The target is a ClbS/DfsB family four-helix bundle protein from an unclassified Burkholderia.

Target sequence: MAIPQTRQELLDAIRTTYEKLAADLAGVPPERAREATLEGHARGTRMSAADLVAYLIGWNQLVLKWCDASAHGRPVDFPDTGYKWNELGRLAQKFYADHAHDDYPGLLHRFADVHARIVSLVERETDESLYGARWYEKYTLGRMIQFNTSSPYANARARLRKWKKAHGIT

Starting antibody Fv, with each chain numbered sequentially: VH: QVQLVQSGAEVKKPGASVKVSCKASGYTFTNNSITWVRQAPGQGLEWMGWINPNIGATNYAQRLQGRVTMTTDTSTSTAYMELRSLRSDDTAVYYCAREGPFRFSDFDYYFDPWGQGTLVTVSS VL: DIQMTQSPSSLSASVGDRVTITCRASQSEYDFLNWYQQKPGKAPKLLISAADILESGVPSRFSGSGSGTDFTLTISSLQPDDFATYYCQQDYGSTTTFGQGTKLEIK

The structures and the changes in binding described here are all predicted, not measured.

## Light 32

Changing light phenylalanine 32 to leucine leaves the ranking about where it was. The ring rests against target Phe147, whereas leucine only grazes that residue and target Ser151. The aromatic contact seems dispensable in this pose, and the starting sequence remains the working design.

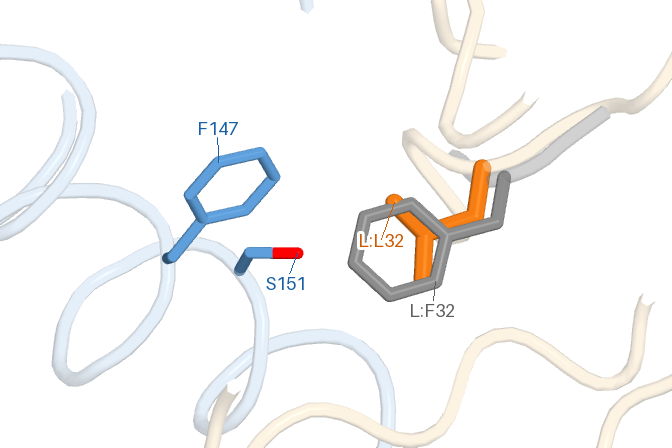
Light phenylalanine 32 (gray) to leucine (orange), with target Phe147 and Ser151 in blue. In every panel, a dashed line is a polar contact in that particular model; the discussion ignores those that don't recur across predictions.

## Heavy 103 and light 29

This mutant pairs heavy arginine 103 to lysine with light glutamate 29 to isoleucine, and ranks about the same. The arginine lies near the like charge of target Lys138, and the glutamate touches target Ala158. Neither replacement finds a steady partner. Light Tyr30 gains a hydrogen bond to target Ser150, while light Asp91 and Gly93 release target Arg43, so gains and losses may cancel. Neither mutation is kept.

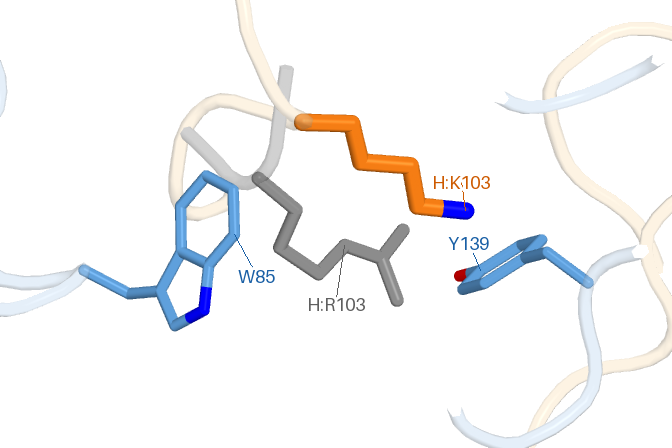
Heavy arginine 103 to lysine, with target Trp85 and Tyr139.

## Light 92

Light tyrosine 92 to histidine makes no real difference to the ranking and is set aside. In this pose tyrosine only brushes target Glu39 and Lys162, and histidine brushes the lysine alone, so there is apparently little to lose.

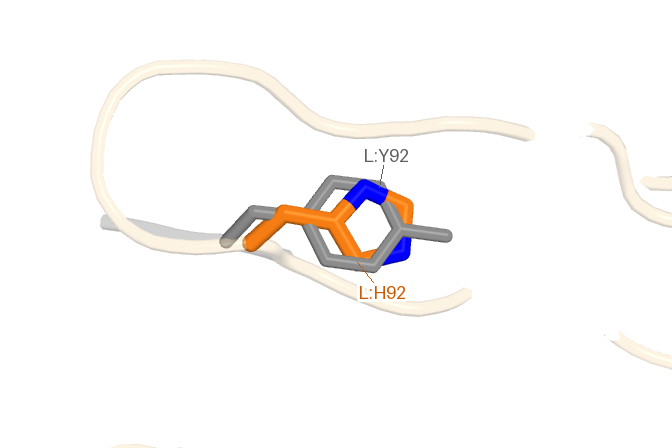
Light tyrosine 92 to histidine, with no target residue near enough to draw.

## Heavy 111 and light 31

With heavy phenylalanine 111 to leucine and light aspartate 31 to serine, the mutant ranks level with the working design. Both original residues are marginal here, the phenylalanine skimming target Arg43 and the aspartate skimming target Met1, Ser151 and Asn155. Their replacements make no lasting contact and are not retained.

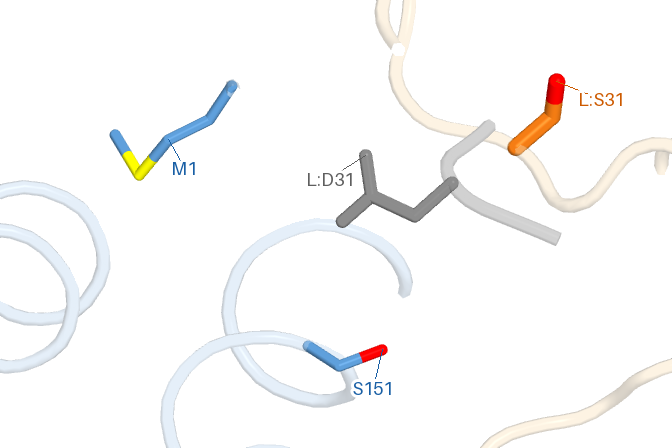
Light aspartate 31 to serine, beside target Met1 and Ser151.

## Heavy 50 and 106

Heavy tryptophan 50 to tyrosine, together with heavy aspartate 106 to methionine, ranks about the same. The smaller ring keeps target Arg43 but loses Gly44. Methionine gives up the aspartate's hydrogen bonds to target Ser151 and Asn155 and lies against target Phe147 instead. Nonpolar packing may compensate for the lost polar contacts, and the working design stays as it is.

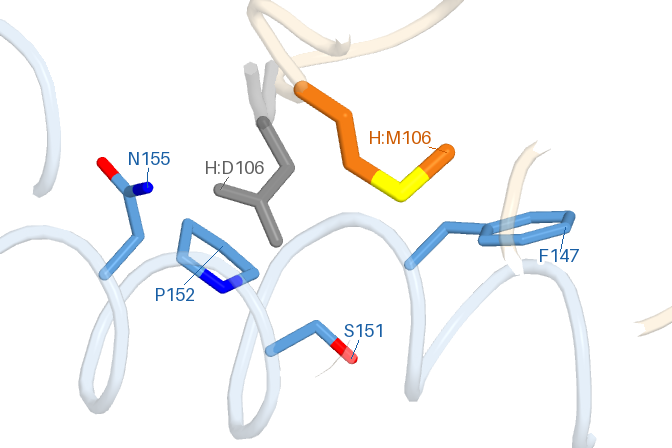
Heavy aspartate 106 to methionine, among target Phe147, Ser151, Pro152 and Asn155.

## Light 93

Light glycine 93 to leucine ranks higher and becomes the working design. Glycine offers only a backbone hydrogen bond to target Arg43. Leucine instead lies along a target helix, against Ala158, Arg159 and Lys162, and its backbone hydrogen-bonds to that lysine. Arginine and lysine have long aliphatic stems, which together with alanine plausibly make a good seat for it. The effect also spreads, as light Tyr30 gains a hydrogen bond to target Asn155 and light Asp31 to target Gln146.

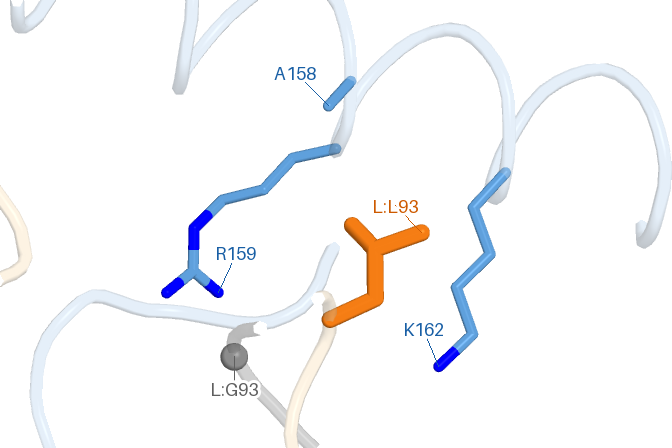
Light glycine 93 to leucine, with the old binder overlaid on the new pose beside target Ala158, Arg159 and Lys162.

## Light 54

The ranking holds steady when light leucine 54 is changed to glutamine. Either residue hydrogen-bonds to target Lys138 through its backbone, which probably explains why the side chain matters so little. Leucine stays.

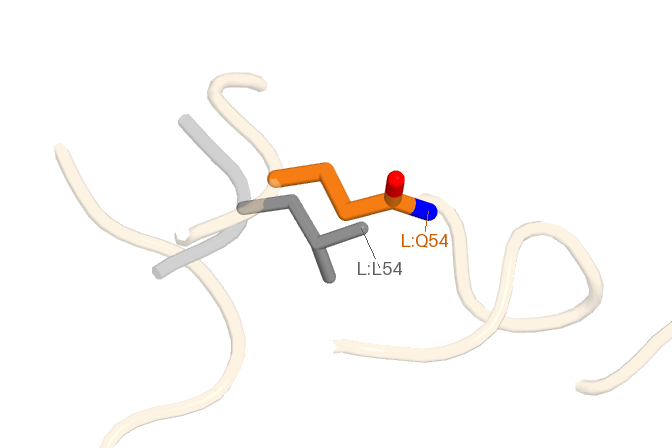
Light leucine 54 to glutamine, with no target residue within drawing distance.

## Heavy 104

Heavy phenylalanine 104 to leucine ranks on a par with the working design and is not adopted. The ring sits among target Trp85, Tyr139, Met144 and Phe147. Leucine loses Tyr139 but keeps the rest, suggesting that this hydrophobic patch accepts an aliphatic side chain about as readily.

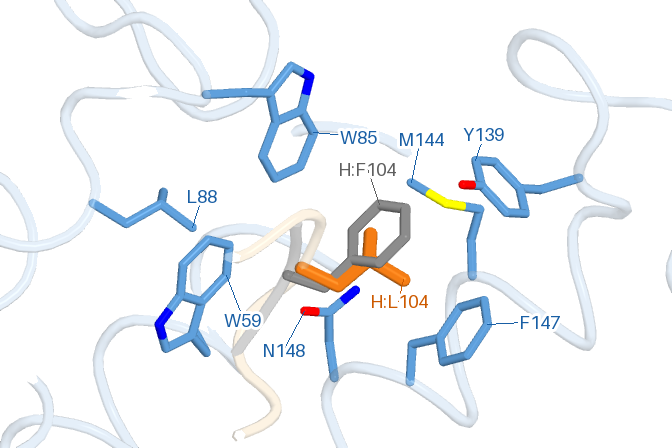
Heavy phenylalanine 104 to leucine, among target residues including Trp85, Tyr139, Met144 and Phe147.

## Light 32 again

Light phenylalanine 32 to tyrosine leaves the rank essentially unchanged. Tyrosine preserves the packing against target Phe147 and Ser151 and adds a hydrogen bond to the serine, but light Asp31 loses its bond to target Gln146. It may be an even trade, and phenylalanine remains.

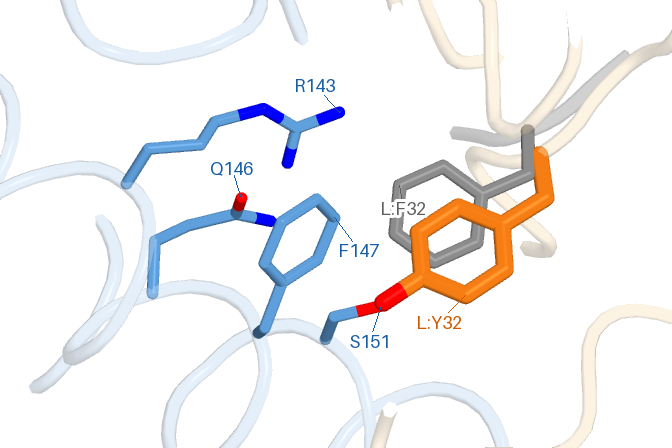
Light phenylalanine 32 to tyrosine, with target Arg143, Gln146, Phe147 and Ser151.

## Light 31 and 91

Combining light aspartate 31 to phenylalanine with light aspartate 91 to serine gives much the same rank. Light Asp31 touches target Met1 and hydrogen-bonds to Gln146 and Ser151, none of which phenylalanine maintains. Serine forfeits the salt bridge to target Arg43, although the backbone of light Leu93 picks up that arginine. The contacts do not readily explain why these losses cost so little. Both aspartates stay.

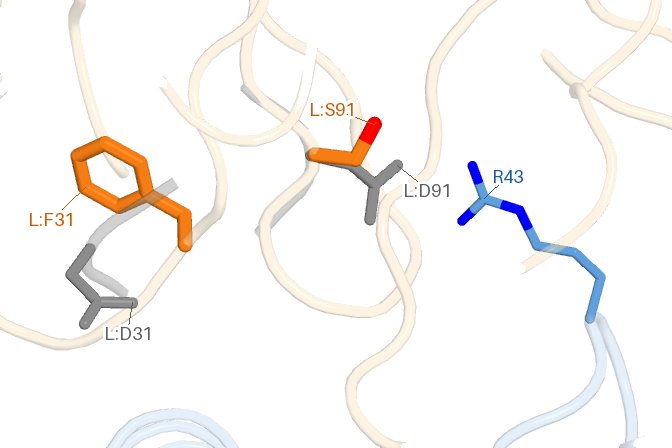
Light aspartate 31 to phenylalanine and aspartate 91 to serine, with target Arg43 and the old binder overlaid on the new pose.

## Heavy 55 and 104

Heavy isoleucine 55 to methionine plus heavy phenylalanine 104 to tyrosine ranks about level. Methionine loses the isoleucine's contact with target Gly44 and Thr45, and tyrosine keeps only Phe147 of the target's hydrophobic patch. Heavy Asp106 gains packing and a hydrogen bond with target Asn155, perhaps offsetting this. The pair is not carried forward.

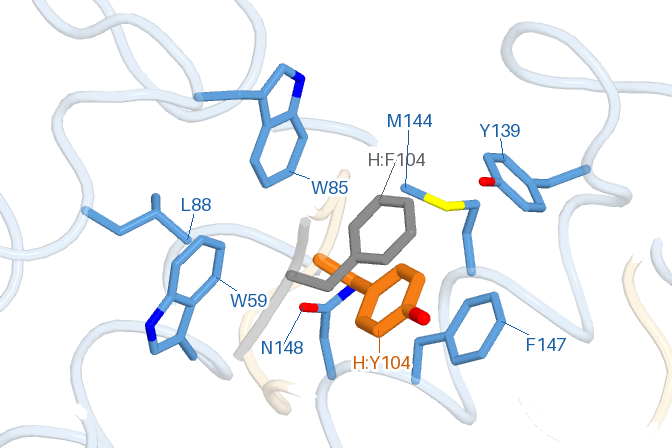
Heavy phenylalanine 104 to tyrosine, among target residues including Trp85, Tyr139, Met144 and Phe147.

## Heavy 106 and light 29

The mutant carrying heavy aspartate 106 to glutamate and light glutamate 29 to methionine ranks higher, and both mutations enter the working design. The aspartate by now only grazes target Phe147 and Ser151. Glutamate, a methylene longer, packs against both and hydrogen-bonds to the serine. Methionine gives up a salt bridge to target Arg157 and has no steady partner.

Elsewhere, heavy Asn31 and Tyr109 gain hydrogen bonds to the target backbone at Asn86 and Arg43 respectively, and light Tyr30 trades target Asn155 and Ala158 for Met1. The longer reach is an attractive explanation, but releasing light 29 could also let the interface resettle, and neither mutation is tested alone.

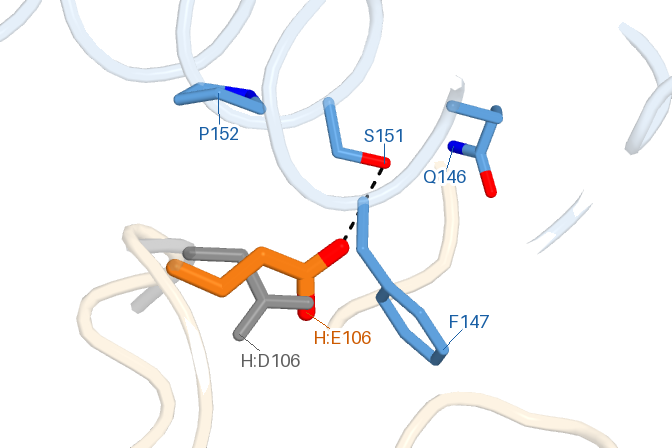
Heavy aspartate 106 to glutamate, with target Gln146, Phe147, Ser151 and Pro152.

## Light 31 and 53

Light aspartate 31 to methionine with light isoleucine 53 to tyrosine ranks far lower and is rejected. Light Asp31 now forms a salt bridge with target Arg143 and a hydrogen bond to Ser151, while methionine keeps only the packing against target Ile3. Tyrosine retains target Lys138 and Tyr139 but loses the isoleucine's contact with Phe147.

Earlier replacements of light Asp31 were tolerated when it lacked that salt bridge, so it may have grown in importance. The bulkier residue at light 53 could equally be responsible.

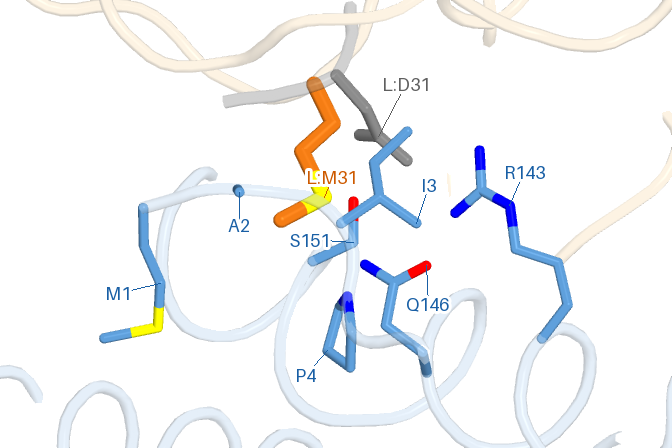
Light aspartate 31 to methionine, with target residues including Ile3, Arg143, Gln146 and Ser151.

## Heavy 107

Changing heavy phenylalanine 107 to threonine lowers the rank. The ring spans target His41 and Tyr55, but threonine reaches only the histidine. Hydrogen bonds from heavy Tyr109 and light Tyr92 to the target also lapse, suggesting that the ring helps seat the surrounding loops. Phenylalanine is kept.

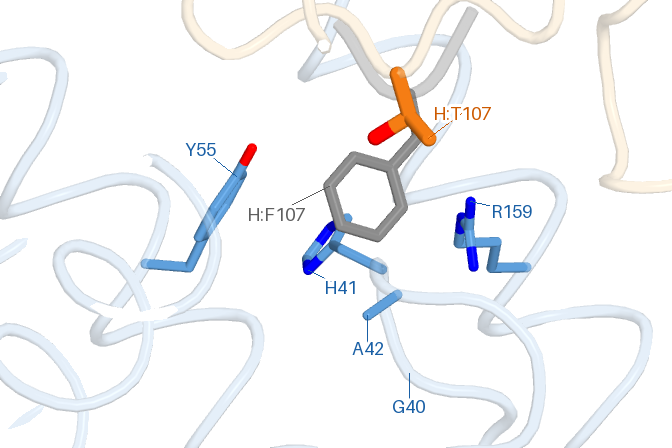
Heavy phenylalanine 107 to threonine, with target residues including His41, Tyr55 and Arg159.

## Light 32 and 52

Together, light phenylalanine 32 to aspartate and light aspartate 52 to glutamate rank lower and are dropped. The ring now lies against target Ser151 and Asn155, while aspartate scarcely reaches the latter, and light Tyr92 loses hydrogen bonds to the same helix. Glutamate preserves the salt bridge to target Arg143. Since leucine and tyrosine were tolerated at light 32, a small charged residue there is the likelier cause, though the pairing leaves this unproven.

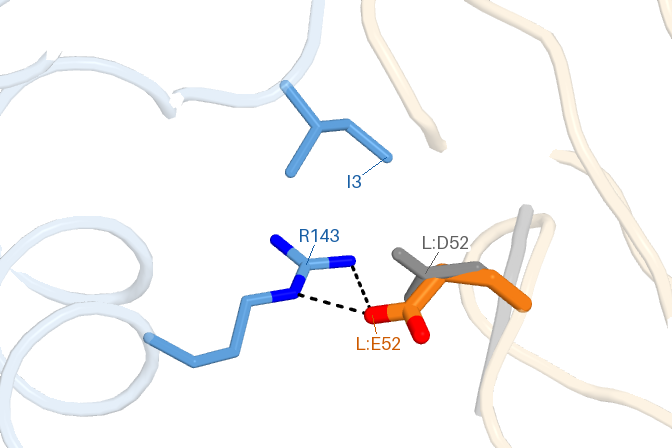
Light aspartate 52 to glutamate, beside target Ile3 and Arg143.

## Heavy 52

Heavy asparagine 52 to aspartate ranks far lower. Asparagine rests against target Arg43 and hydrogen-bonds to its backbone, whereas aspartate makes no steady contact. An acid near an arginine might look appealing, but the amide probably donates to a backbone carbonyl, which a carboxylate cannot do. Heavy Ser33 also loses target Arg43 and heavy Trp50 loses Gly44, as though the grip on this loop has loosened. Asparagine stays.

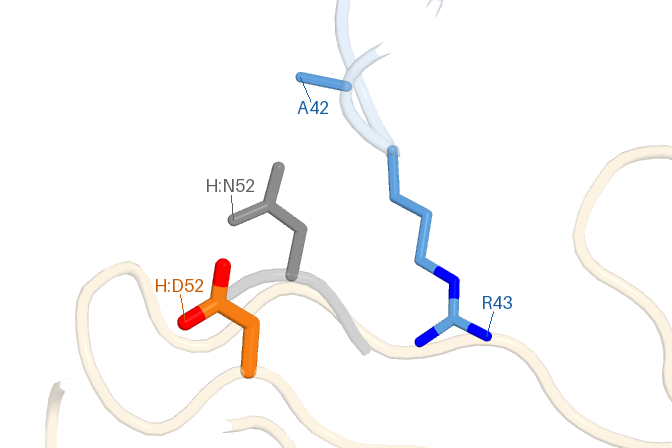
Heavy asparagine 52 to aspartate, beside target Ala42 and Arg43.

## Light 92 again

With light tyrosine 92 to valine, the mutant ranks lower and is not kept. Once peripheral, this tyrosine now packs against target Asn155 and Ala158, hydrogen-bonds to the backbone of Ala154 and Asn155, and uses its own backbone to engage target Asn155 and Arg159. Valine holds none of these contacts, probably for want of reach and a hydroxyl. The earlier tolerance of histidine belongs to a pose without this network.

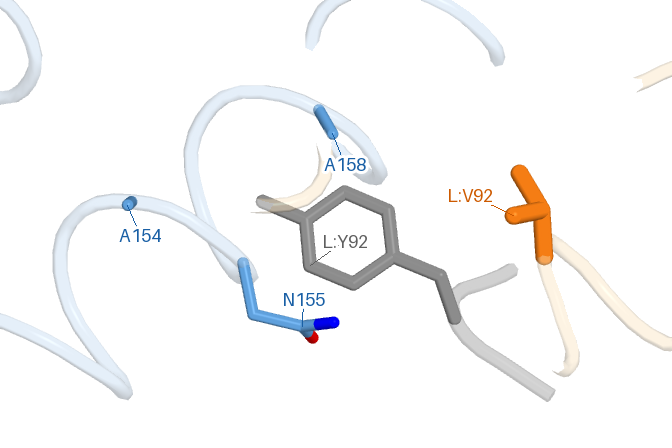
Light tyrosine 92 to valine, with target Ala154, Asn155 and Ala158.

## The resulting design

The best design carries light glycine 93 to leucine, heavy aspartate 106 to glutamate and light glutamate 29 to methionine. It ranks far higher than the start in predicted binding, and its interface is modelled with confidence.

Final sequence: VH: QVQLVQSGAEVKKPGASVKVSCKASGYTFTNNSITWVRQAPGQGLEWMGWINPNIGATNYAQRLQGRVTMTTDTSTSTAYMELRSLRSDDTAVYYCAREGPFRFSEFDYYFDPWGQGTLVTVSS VL: DIQMTQSPSSLSASVGDRVTITCRASQSMYDFLNWYQQKPGKAPKLLISAADILESGVPSRFSGSGSGTDFTLTISSLQPDDFATYYCQQDYLSTTTFGQGTKLEIK

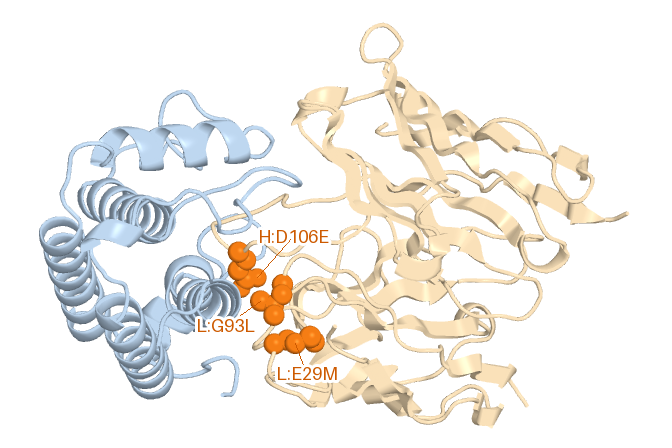
The whole final complex, with the target pale blue, the binder pale orange and the changed side chains as orange spheres.

## What the target wants

The predictions favor a close hold on the target loop around Arg43. Heavy 52 should keep its amide, and heavy 107 a ring large enough to span target His41 and Tyr55. Heavy Glu99 and light Asp91 pair with the arginine's charge, though the latter appears replaceable.

Along the target's helical surface from Phe147 to Lys162, they favor leucine at light 93, tyrosine at light 92 once it is engaged, and a sizeable uncharged residue at light 32. Glutamate at heavy 106 is favored in combination with methionine at light 29. The patch around target Met144 accepts phenylalanine or leucine at heavy 104. Near target Arg143 and Phe147, the safest choice is to retain the acids at light 31 and 52 and the isoleucine at light 53.

The predictions argue against aspartate at heavy 52, small branched residues in place of the engaged rings at heavy 107 and light 92, and probably a charge at light 32. They also caution against assuming that a tolerant position stays tolerant after its neighbors change.